Side-chain changes in a nanobody directed at bacterial thioredoxin

A site made largely of loops poses a problem of fit: a binder must cover exposed nonpolar groups while satisfying the polar backbone it screens from water. The target here is such a site on bacterial thioredoxin.

Target sequence: MASPLIVTLTQQNFEQEVLKSSTPILVDFWATWCGPCKMIAPLLDELAQEYEGRVRIGKVDVDQESQLAVQYGVQAIPTLLLFKDGQVIGQLVGAKGKRDIQALMDRALS

Starting nanobody: QVQLQESGGGLVQAGGSLRLSCTTSGFTSSRYALSWFRQAPGEEREFVGAIDWSGSRIDYADSVKGRFTISRDNAKNTFYLQMNSLKTEDTAVYYCARLRFNGYSIYILVWGQGTQVTVSS

Predicted structure:
Amino acid sequence: MASPLIVTLTQQNFEQEVLKSSTPILVDFWATWCGPCKMIAPLLDELAQEYEGRVRIGKVDVDQESQLAVQYGVQAIPTLLLFKDGQVIGQLVGAKGKRDIQALMDRALS
Amino acid sequence: QVQLQESGGGLVQAGGSLRLSCTTSGFTSSRYALSWFRQAPGEEREFVGAIDWSGSRIDYADSVKGRFTISRDNAKNTFYLQMNSLKTEDTAVYYCARLRFNGYSIYILVWGQGTQVTVSS
Repeated sequence: MASPLIVTLTQQNFEQEVLKSSTPILVDFWATWCGPCKMIAPLLDELAQEYEGRVRIGKVDVDQESQLAVQYGVQAIPTLLLFKDGQVIGQLVGAKGKRDIQALMDRALS
Repeated sequence: QVQLQESGGGLVQAGGSLRLSCTTSGFTSSRYALSWFRQAPGEEREFVGAIDWSGSRIDYADSVKGRFTISRDNAKNTFYLQMNSLKTEDTAVYYCARLRFNGYSIYILVWGQGTQVTVSS
């Protein structure tokens, strides 16, 4: 797992790391007991390396950060939200393949 | 508003037993699993066990198999966690939840407020 590239997001750092980030960031809402979340985790590790410097990846544990999940209307996990300039510009719900996640992330580069 | 309410928590000595209840309000016939989770301070929330909507399939975490039993009473909209042979590591806040799995995501309908279980040595 390439943990240094993936940002652990909390209520305390979300503004600085996501809303005020000069680099787009894909935010994964997940939980430790979520099988489908675990299925995409290796894909996110790969993509974090592939998009280094262009699109960041962060993770929100919904059990620890329930208020963030509520704020963004997350009712199913995994949910990926793509942020650019402090705004949500795309979304993917459920365990999807690498191509689908890449397509989402590429929206921040056009 | 749909709510889950846990009760039955408390202080118990190691080796003892405790039964938790989870009562739902606004319950309608649905195909959601009823699940128990627990979380100790500073630890990740842990799956304990679940019972499917029909009551025919019950799953337990390995750490509690043989000690904990889940059952339900549909007439009372209540489901239970019977905890036997309690250990100090069972100390946690216990939550019930209604979840739905659709093959590639888990839809979280509602969590209960939690009930504290403390197992003393």

All structures and outcomes are computed, with binding judged at the predicted interface rather than measured. Numbering is sequential along each chain, with no antibody scheme applied. Initially, binder CDR3 residues Y104, I106 and I108 make backbone hydrogen bonds with target A95, I77 and Q75, respectively. All changes are in the binder. Each mutant is compared with the parent, the best design so far, and its changes are dropped unless it becomes the parent.

The first mutant has Y to D at position 107 and I to V at 108. Y107 lies against target Q75 and A76, and I108 against target W33 and I77. Under these changes, predicted affinity goes down. No reliable complex emerges, but lost nonpolar surface is a plausible cause.

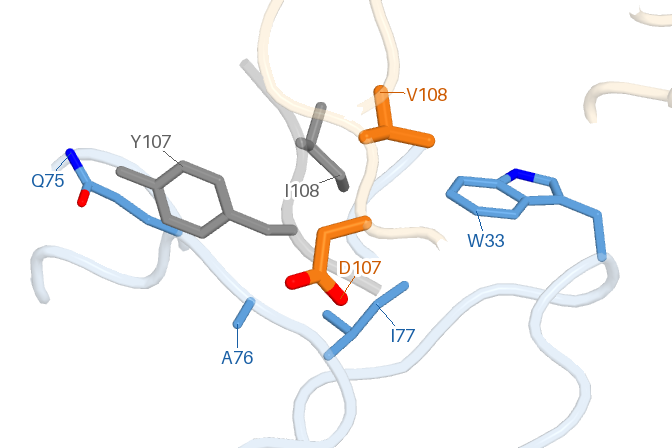
Y to D at 107 and I to V at 108, overlaid on the parent's pose, with old side chains gray, new ones orange and target W33, Q75, A76 and I77 blue. The close-ups each come from a single predicted structure, whose polar contacts are dashed; a bond that most other predictions lack is treated as absent in the text.

F to Y at position 101 accompanies I to L at 106. Both old residues touch target P36, and I106 also meets target W33 and C34. For this variant, the predicted strength of binding shrinks. Its placement is uncertain, though leucine's shifted branch may fit poorly beside target W33.

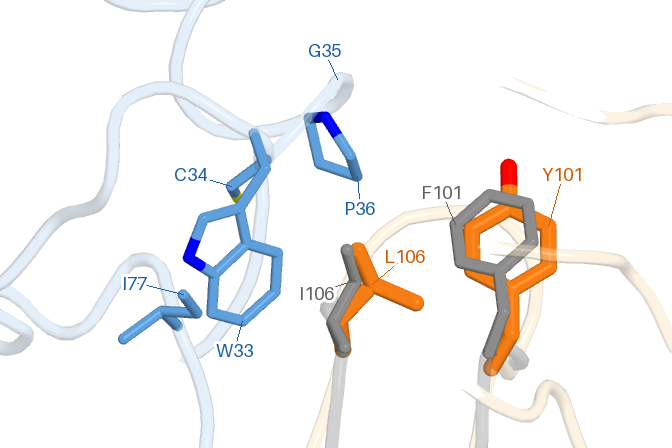
F to Y at 101 and I to L at 106, with target W33, C34 and P36.

Another mutant has R to L at position 31, I to V at 106, Y to I at 107 and I to L at 108. R31, in CDR1, has no stable contact, while the others cover target W33 and Q75 through I77. By the model's reckoning, this variant is a weaker binder than the parent. Without a dependable structure, the cause is unresolved.

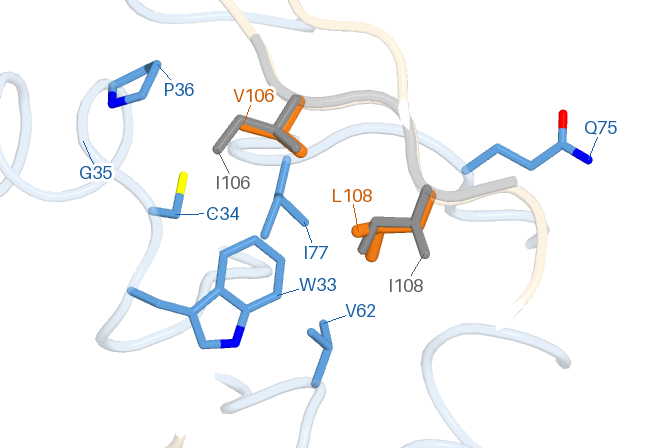
I to V at 106 and I to L at 108, with target W33, Q75 and I77.

Y to F at position 104, S to T at 105, I to M at 106 and Y to S at 107 rewrite a stretch touching target G94, W33 and A76. Under these changes, modelled affinity falls. The binder cannot be placed reliably, so contacts offer no explanation.

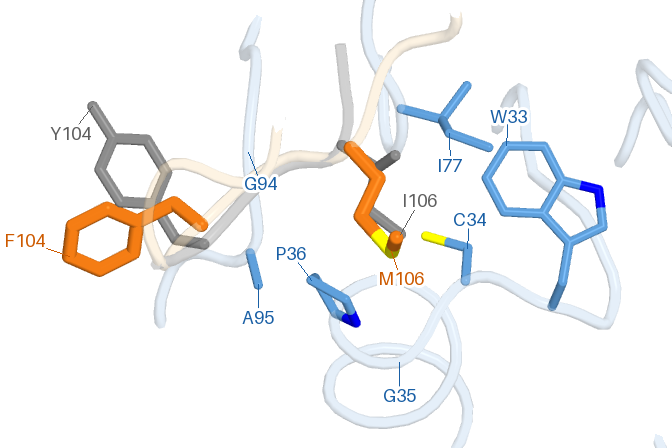
Y to F at 104 and I to M at 106, with target W33, P36 and G94.

I to M at position 106 and Y to F at 107 replace residues resting on target W33, C34 and P36, and on target Q75 and A76, respectively. For this variant, computed binding strength shrinks. The geometry is unsettled, but flexible methionine may brace the loop less well than isoleucine.

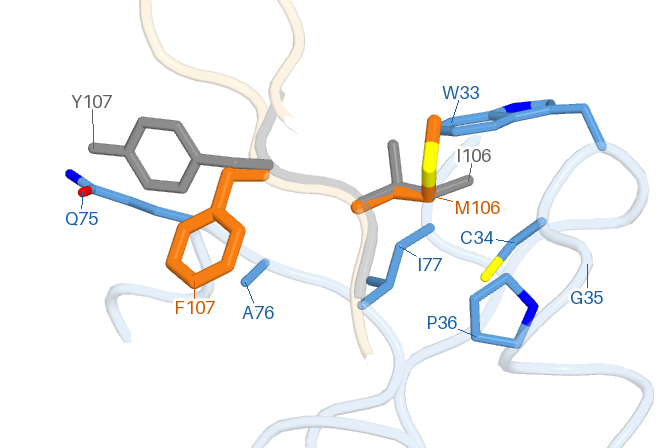
I to M at 106 and Y to F at 107, with target W33, P36 and Q75.

Y to D at position 104 comes with S to M at 105. Y104 rests on target G94, while S105 only grazes G94 and nearby target residues. By the model's reckoning, this variant is a far stronger binder, and it becomes the parent. D104 keeps the backbone bond, lies against target G94 and A95, and forms a salt bridge with target K96. M105 covers target V93 and G94, and binder L99 now meets target W33. Charge pairing and nonpolar burial may both contribute.

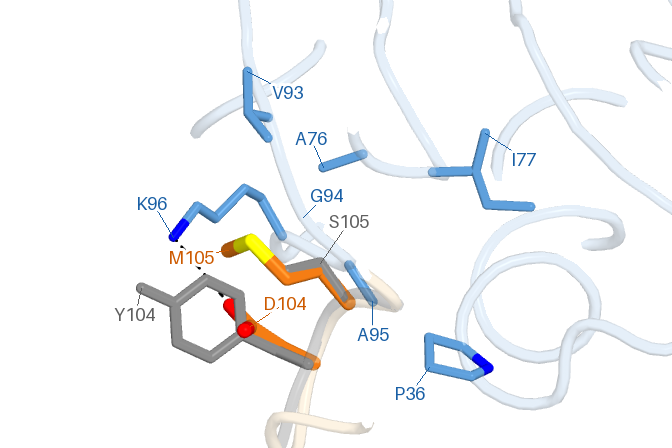
Y to D at 104 and S to M at 105, with target V93, G94, A95 and K96.

I to L at position 106 and Y to F at 107 alter the contacts with target W33, C34, P36 and A76. Under these changes, predicted affinity drops steeply. No trustworthy complex results, and leucine's shape at 106 is again a possible cause.

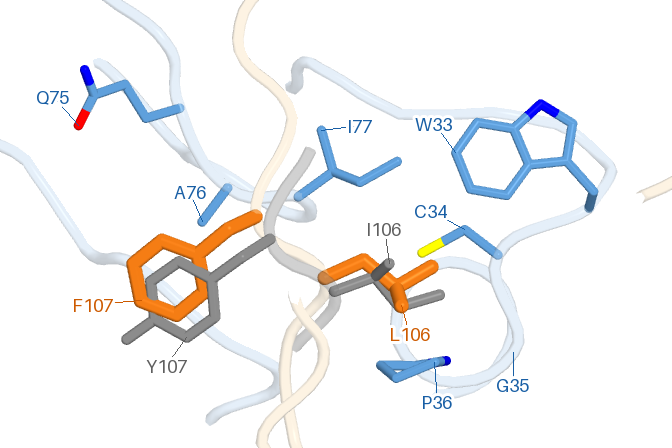
I to L at 106 and Y to F at 107, with target W33, P36 and A76.

The next mutant has L to I at position 99, G to M at 103, M to L at 105 and Y to L at 107. On the target, L99 touches W33, G103 grazes P36, M105 covers V93 and G94, and Y107 meets A76. For this variant, expected binding strength shrinks greatly. Its position is unresolved, suggesting that nonpolar character alone is insufficient.

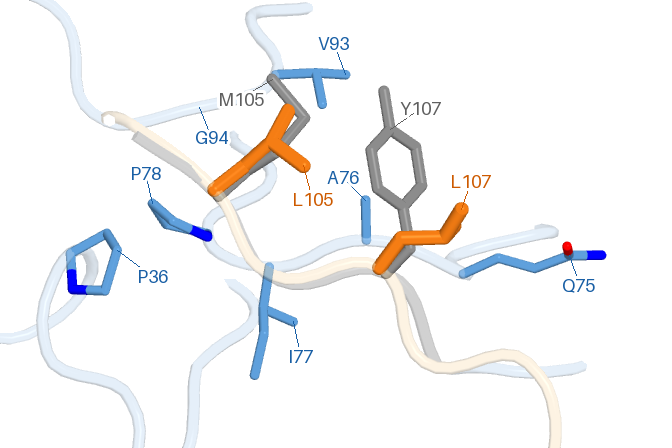
M to L at 105 and Y to L at 107, with target A76, V93 and G94.

I to V at position 106 and I to L at 108 replace isoleucines that both lean on target W33. By the model's reckoning, this variant is a far weaker binder than the parent. No dependable arrangement is found, perhaps because small differences in shape disturb the backbone pairing.

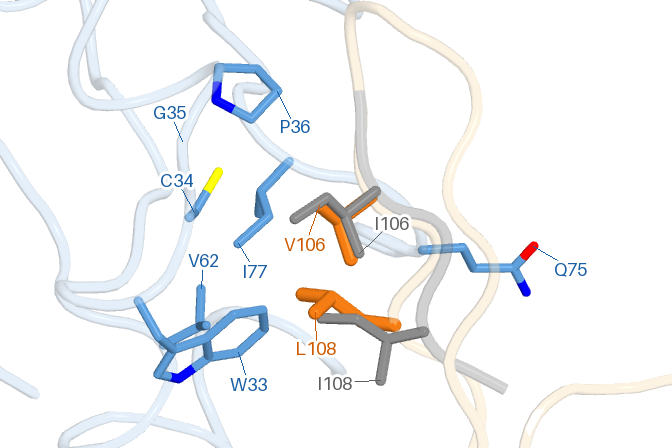
I to V at 106 and I to L at 108, with target W33, Q75 and I77.

G to W at position 103, M to S at 105, I to F at 106 and I to Q at 108 affect residues beside target P36, V93 and W33. Under these changes, computed affinity falls sharply. The new contacts are unknown, and either crowding or lost nonpolar contact could be responsible.

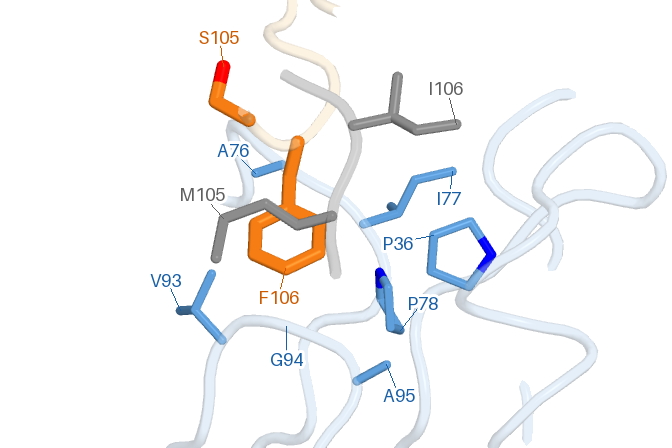
M to S at 105 and I to F at 106, with target P36, I77 and V93.

S to R at position 30 joins F to W at 101, N to L at 102 and I to V at 106. Of these, only I106 steadily contacts the target in the parent, at W33, C34, P36 and I77. For this variant, predicted binding strength grows, and it becomes the parent. W101 and V106 both lie against target W33, and V106 retains the backbone bond. L102 brushes target P36, R30 stays uninvolved, and binder Y107 gains a hydrogen bond to target Q75. Fuller enclosure of W33 may explain the gain, although no change is isolated.

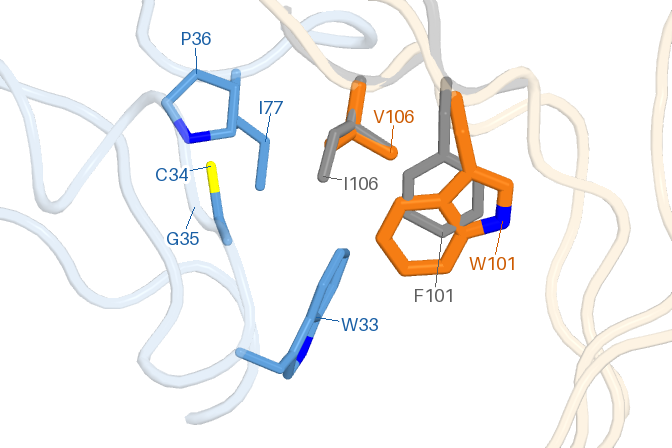
F to W at 101 and I to V at 106, with target W33, P36 and I77.

L to I at position 102 is paired with I to L at 108. L102 skims target P36, whereas I108 sits against target W33 and I77 and bonds to target Q75. By the model's reckoning, this variant is a far weaker binder than the parent. Its placement is unreliable, but the closer involvement of 108 makes that change the likelier cause.

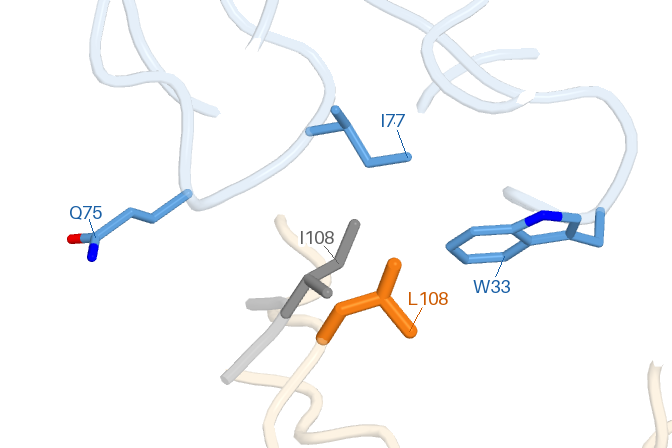
I to L at 108, with target W33, Q75 and I77.

V to K at position 106 and L to R at 109 replace one residue lying on target W33 and another grazing target Q75. Under these changes, modelled affinity goes far down. The binder sits differently: K106 loses the backbone bond and only brushes target Q75 and A76, while R109 meets target S66 and V70. The nonpolar surroundings of W33 probably disfavor a charge.

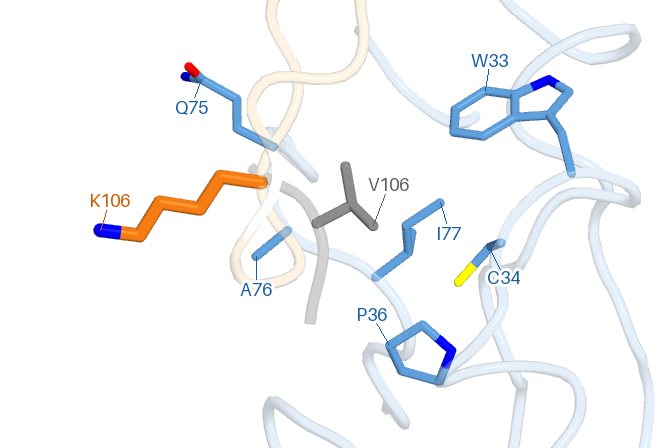
V to K at 106, with target W33, Q75, A76 and I77.

Y to F at position 107 accompanies I to L at 108. Both old residues hydrogen-bond to target Q75, and I108 also touches target W33 and I77. For this variant, computed binding strength shrinks markedly. No clear complex is obtained, though leucine at 108 is a recurring suspect.

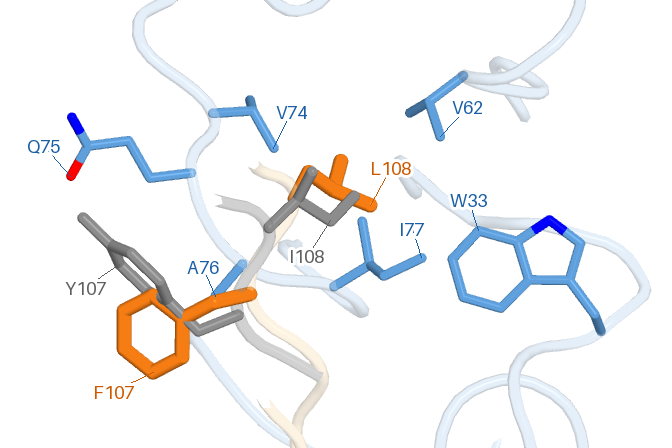
Y to F at 107 and I to L at 108, with target W33, Q75 and A76.

L to Y at position 99 and V to P at 106 alter side chains adjoining target W33. By the model's reckoning, this variant is a much weaker binder than the parent. The structure is uncertain, but proline lacks an amide hydrogen and may disrupt pairing with target I77.

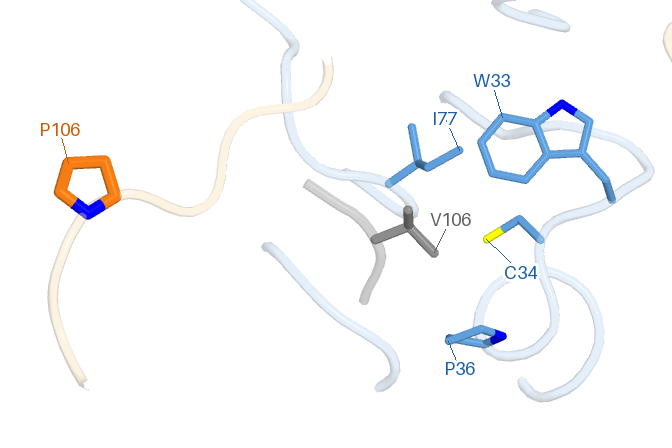
V to P at 106, overlaid on the parent's pose, with target W33 and I77.

G to P at position 103 comes with Y to I at 107. G103 grazes target P36, while Y107 rests on target Q75 and A76 and hydrogen-bonds to the former. Under these changes, predicted affinity goes up, and the mutant becomes the parent. P103 lightly touches target P36 and M39, I107 only skims Q75 and A76, and binder D104 loses its salt bridge. The contacts do not explain the gain, though proline may stiffen the loop in a useful shape.

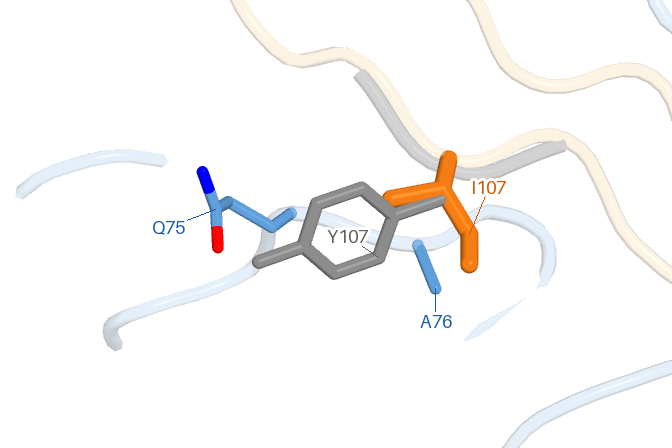
Y to I at 107, with target Q75 and A76.

D to S at position 52 and I to T at 58 change CDR2 residues with no stable target contact. For this variant, predicted binding strength persists at about the same level, and the parent is retained. The new residues also stay off the interface, which probably explains the result.

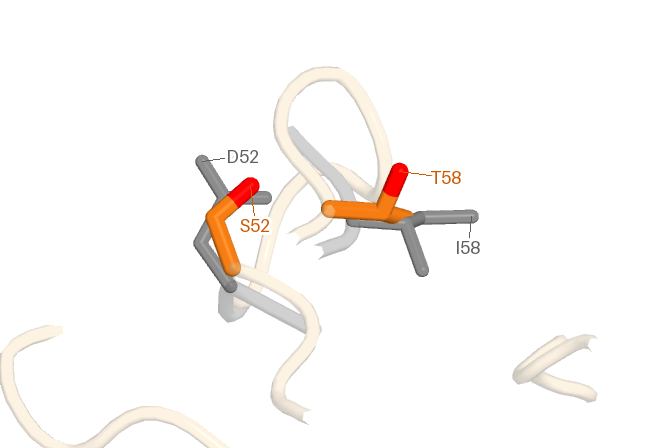
D to S at 52 and I to T at 58, with no target residue near enough to draw.

M to I at position 105 and I to L at 108 replace residues covering target V93 and G94, and target W33, respectively. By the model's reckoning, this variant is a weaker binder than the parent. I105 keeps those contacts and adds target A76, and binder V106 reaches target P36. L108 retains backbone pairing but leaves W33 for target Q75 and I77, a loss that may outweigh the additions.

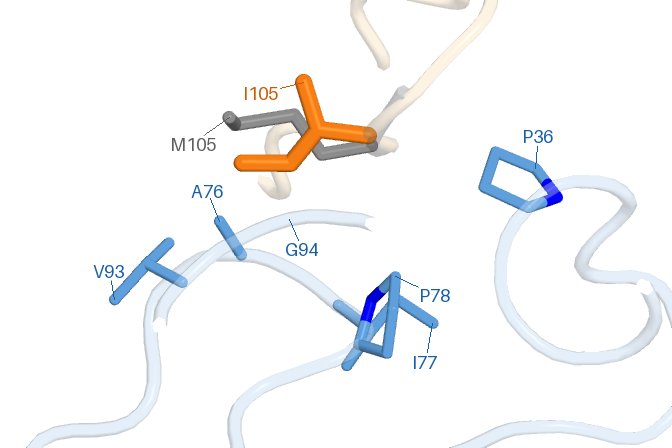
M to I at 105, with target A76, V93 and G94.

The best design carries R30, W101, L102, P103, D104, M105, V106 and I107, and is predicted to bind far more strongly than the starting nanobody.

Final sequence: QVQLQESGGGLVQAGGSLRLSCTTSGFTSRRYALSWFRQAPGEEREFVGAIDWSGSRIDYADSVKGRFTISRDNAKNTFYLQMNSLKTEDTAVYYCARLRWLPDMVIILVWGQGTQVTVSS

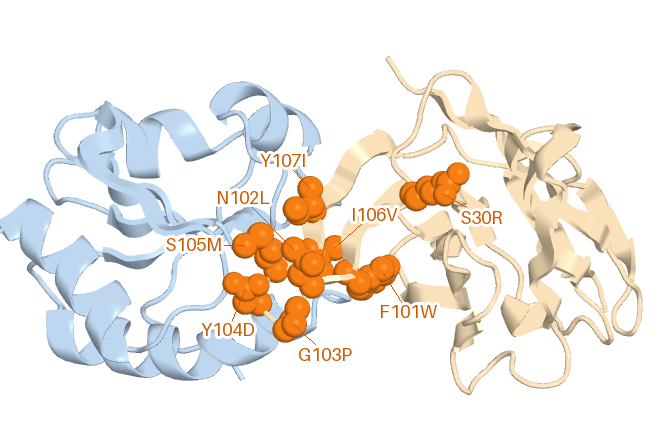
The final complex, with the target pale blue, the binder pale orange and side chains that differ from the start as orange spheres.

The predictions favor a binder that surrounds target W33 with aromatic and aliphatic side chains: framework F37 and W111, and CDR3 L99, W101, V106 and I108. Binder positions 104, 106 and 108 pair with the target backbone, while framework E44 meets target T32 and R45 forms a salt bridge with target D63. D104 and M105 are favored together beside target V93 through A95, although the salt bridge to K96 appears dispensable. P103 and I107 are likewise favored as a pair.

Position 106 appears to need a beta-branched nonpolar residue, valine or isoleucine, and position 108 appears to need isoleucine. Every mutant departing from this is predicted to bind more weakly, though each also carries other changes. The predictions therefore argue against charge, proline or different bulk at 106, and against even leucine or valine at 108.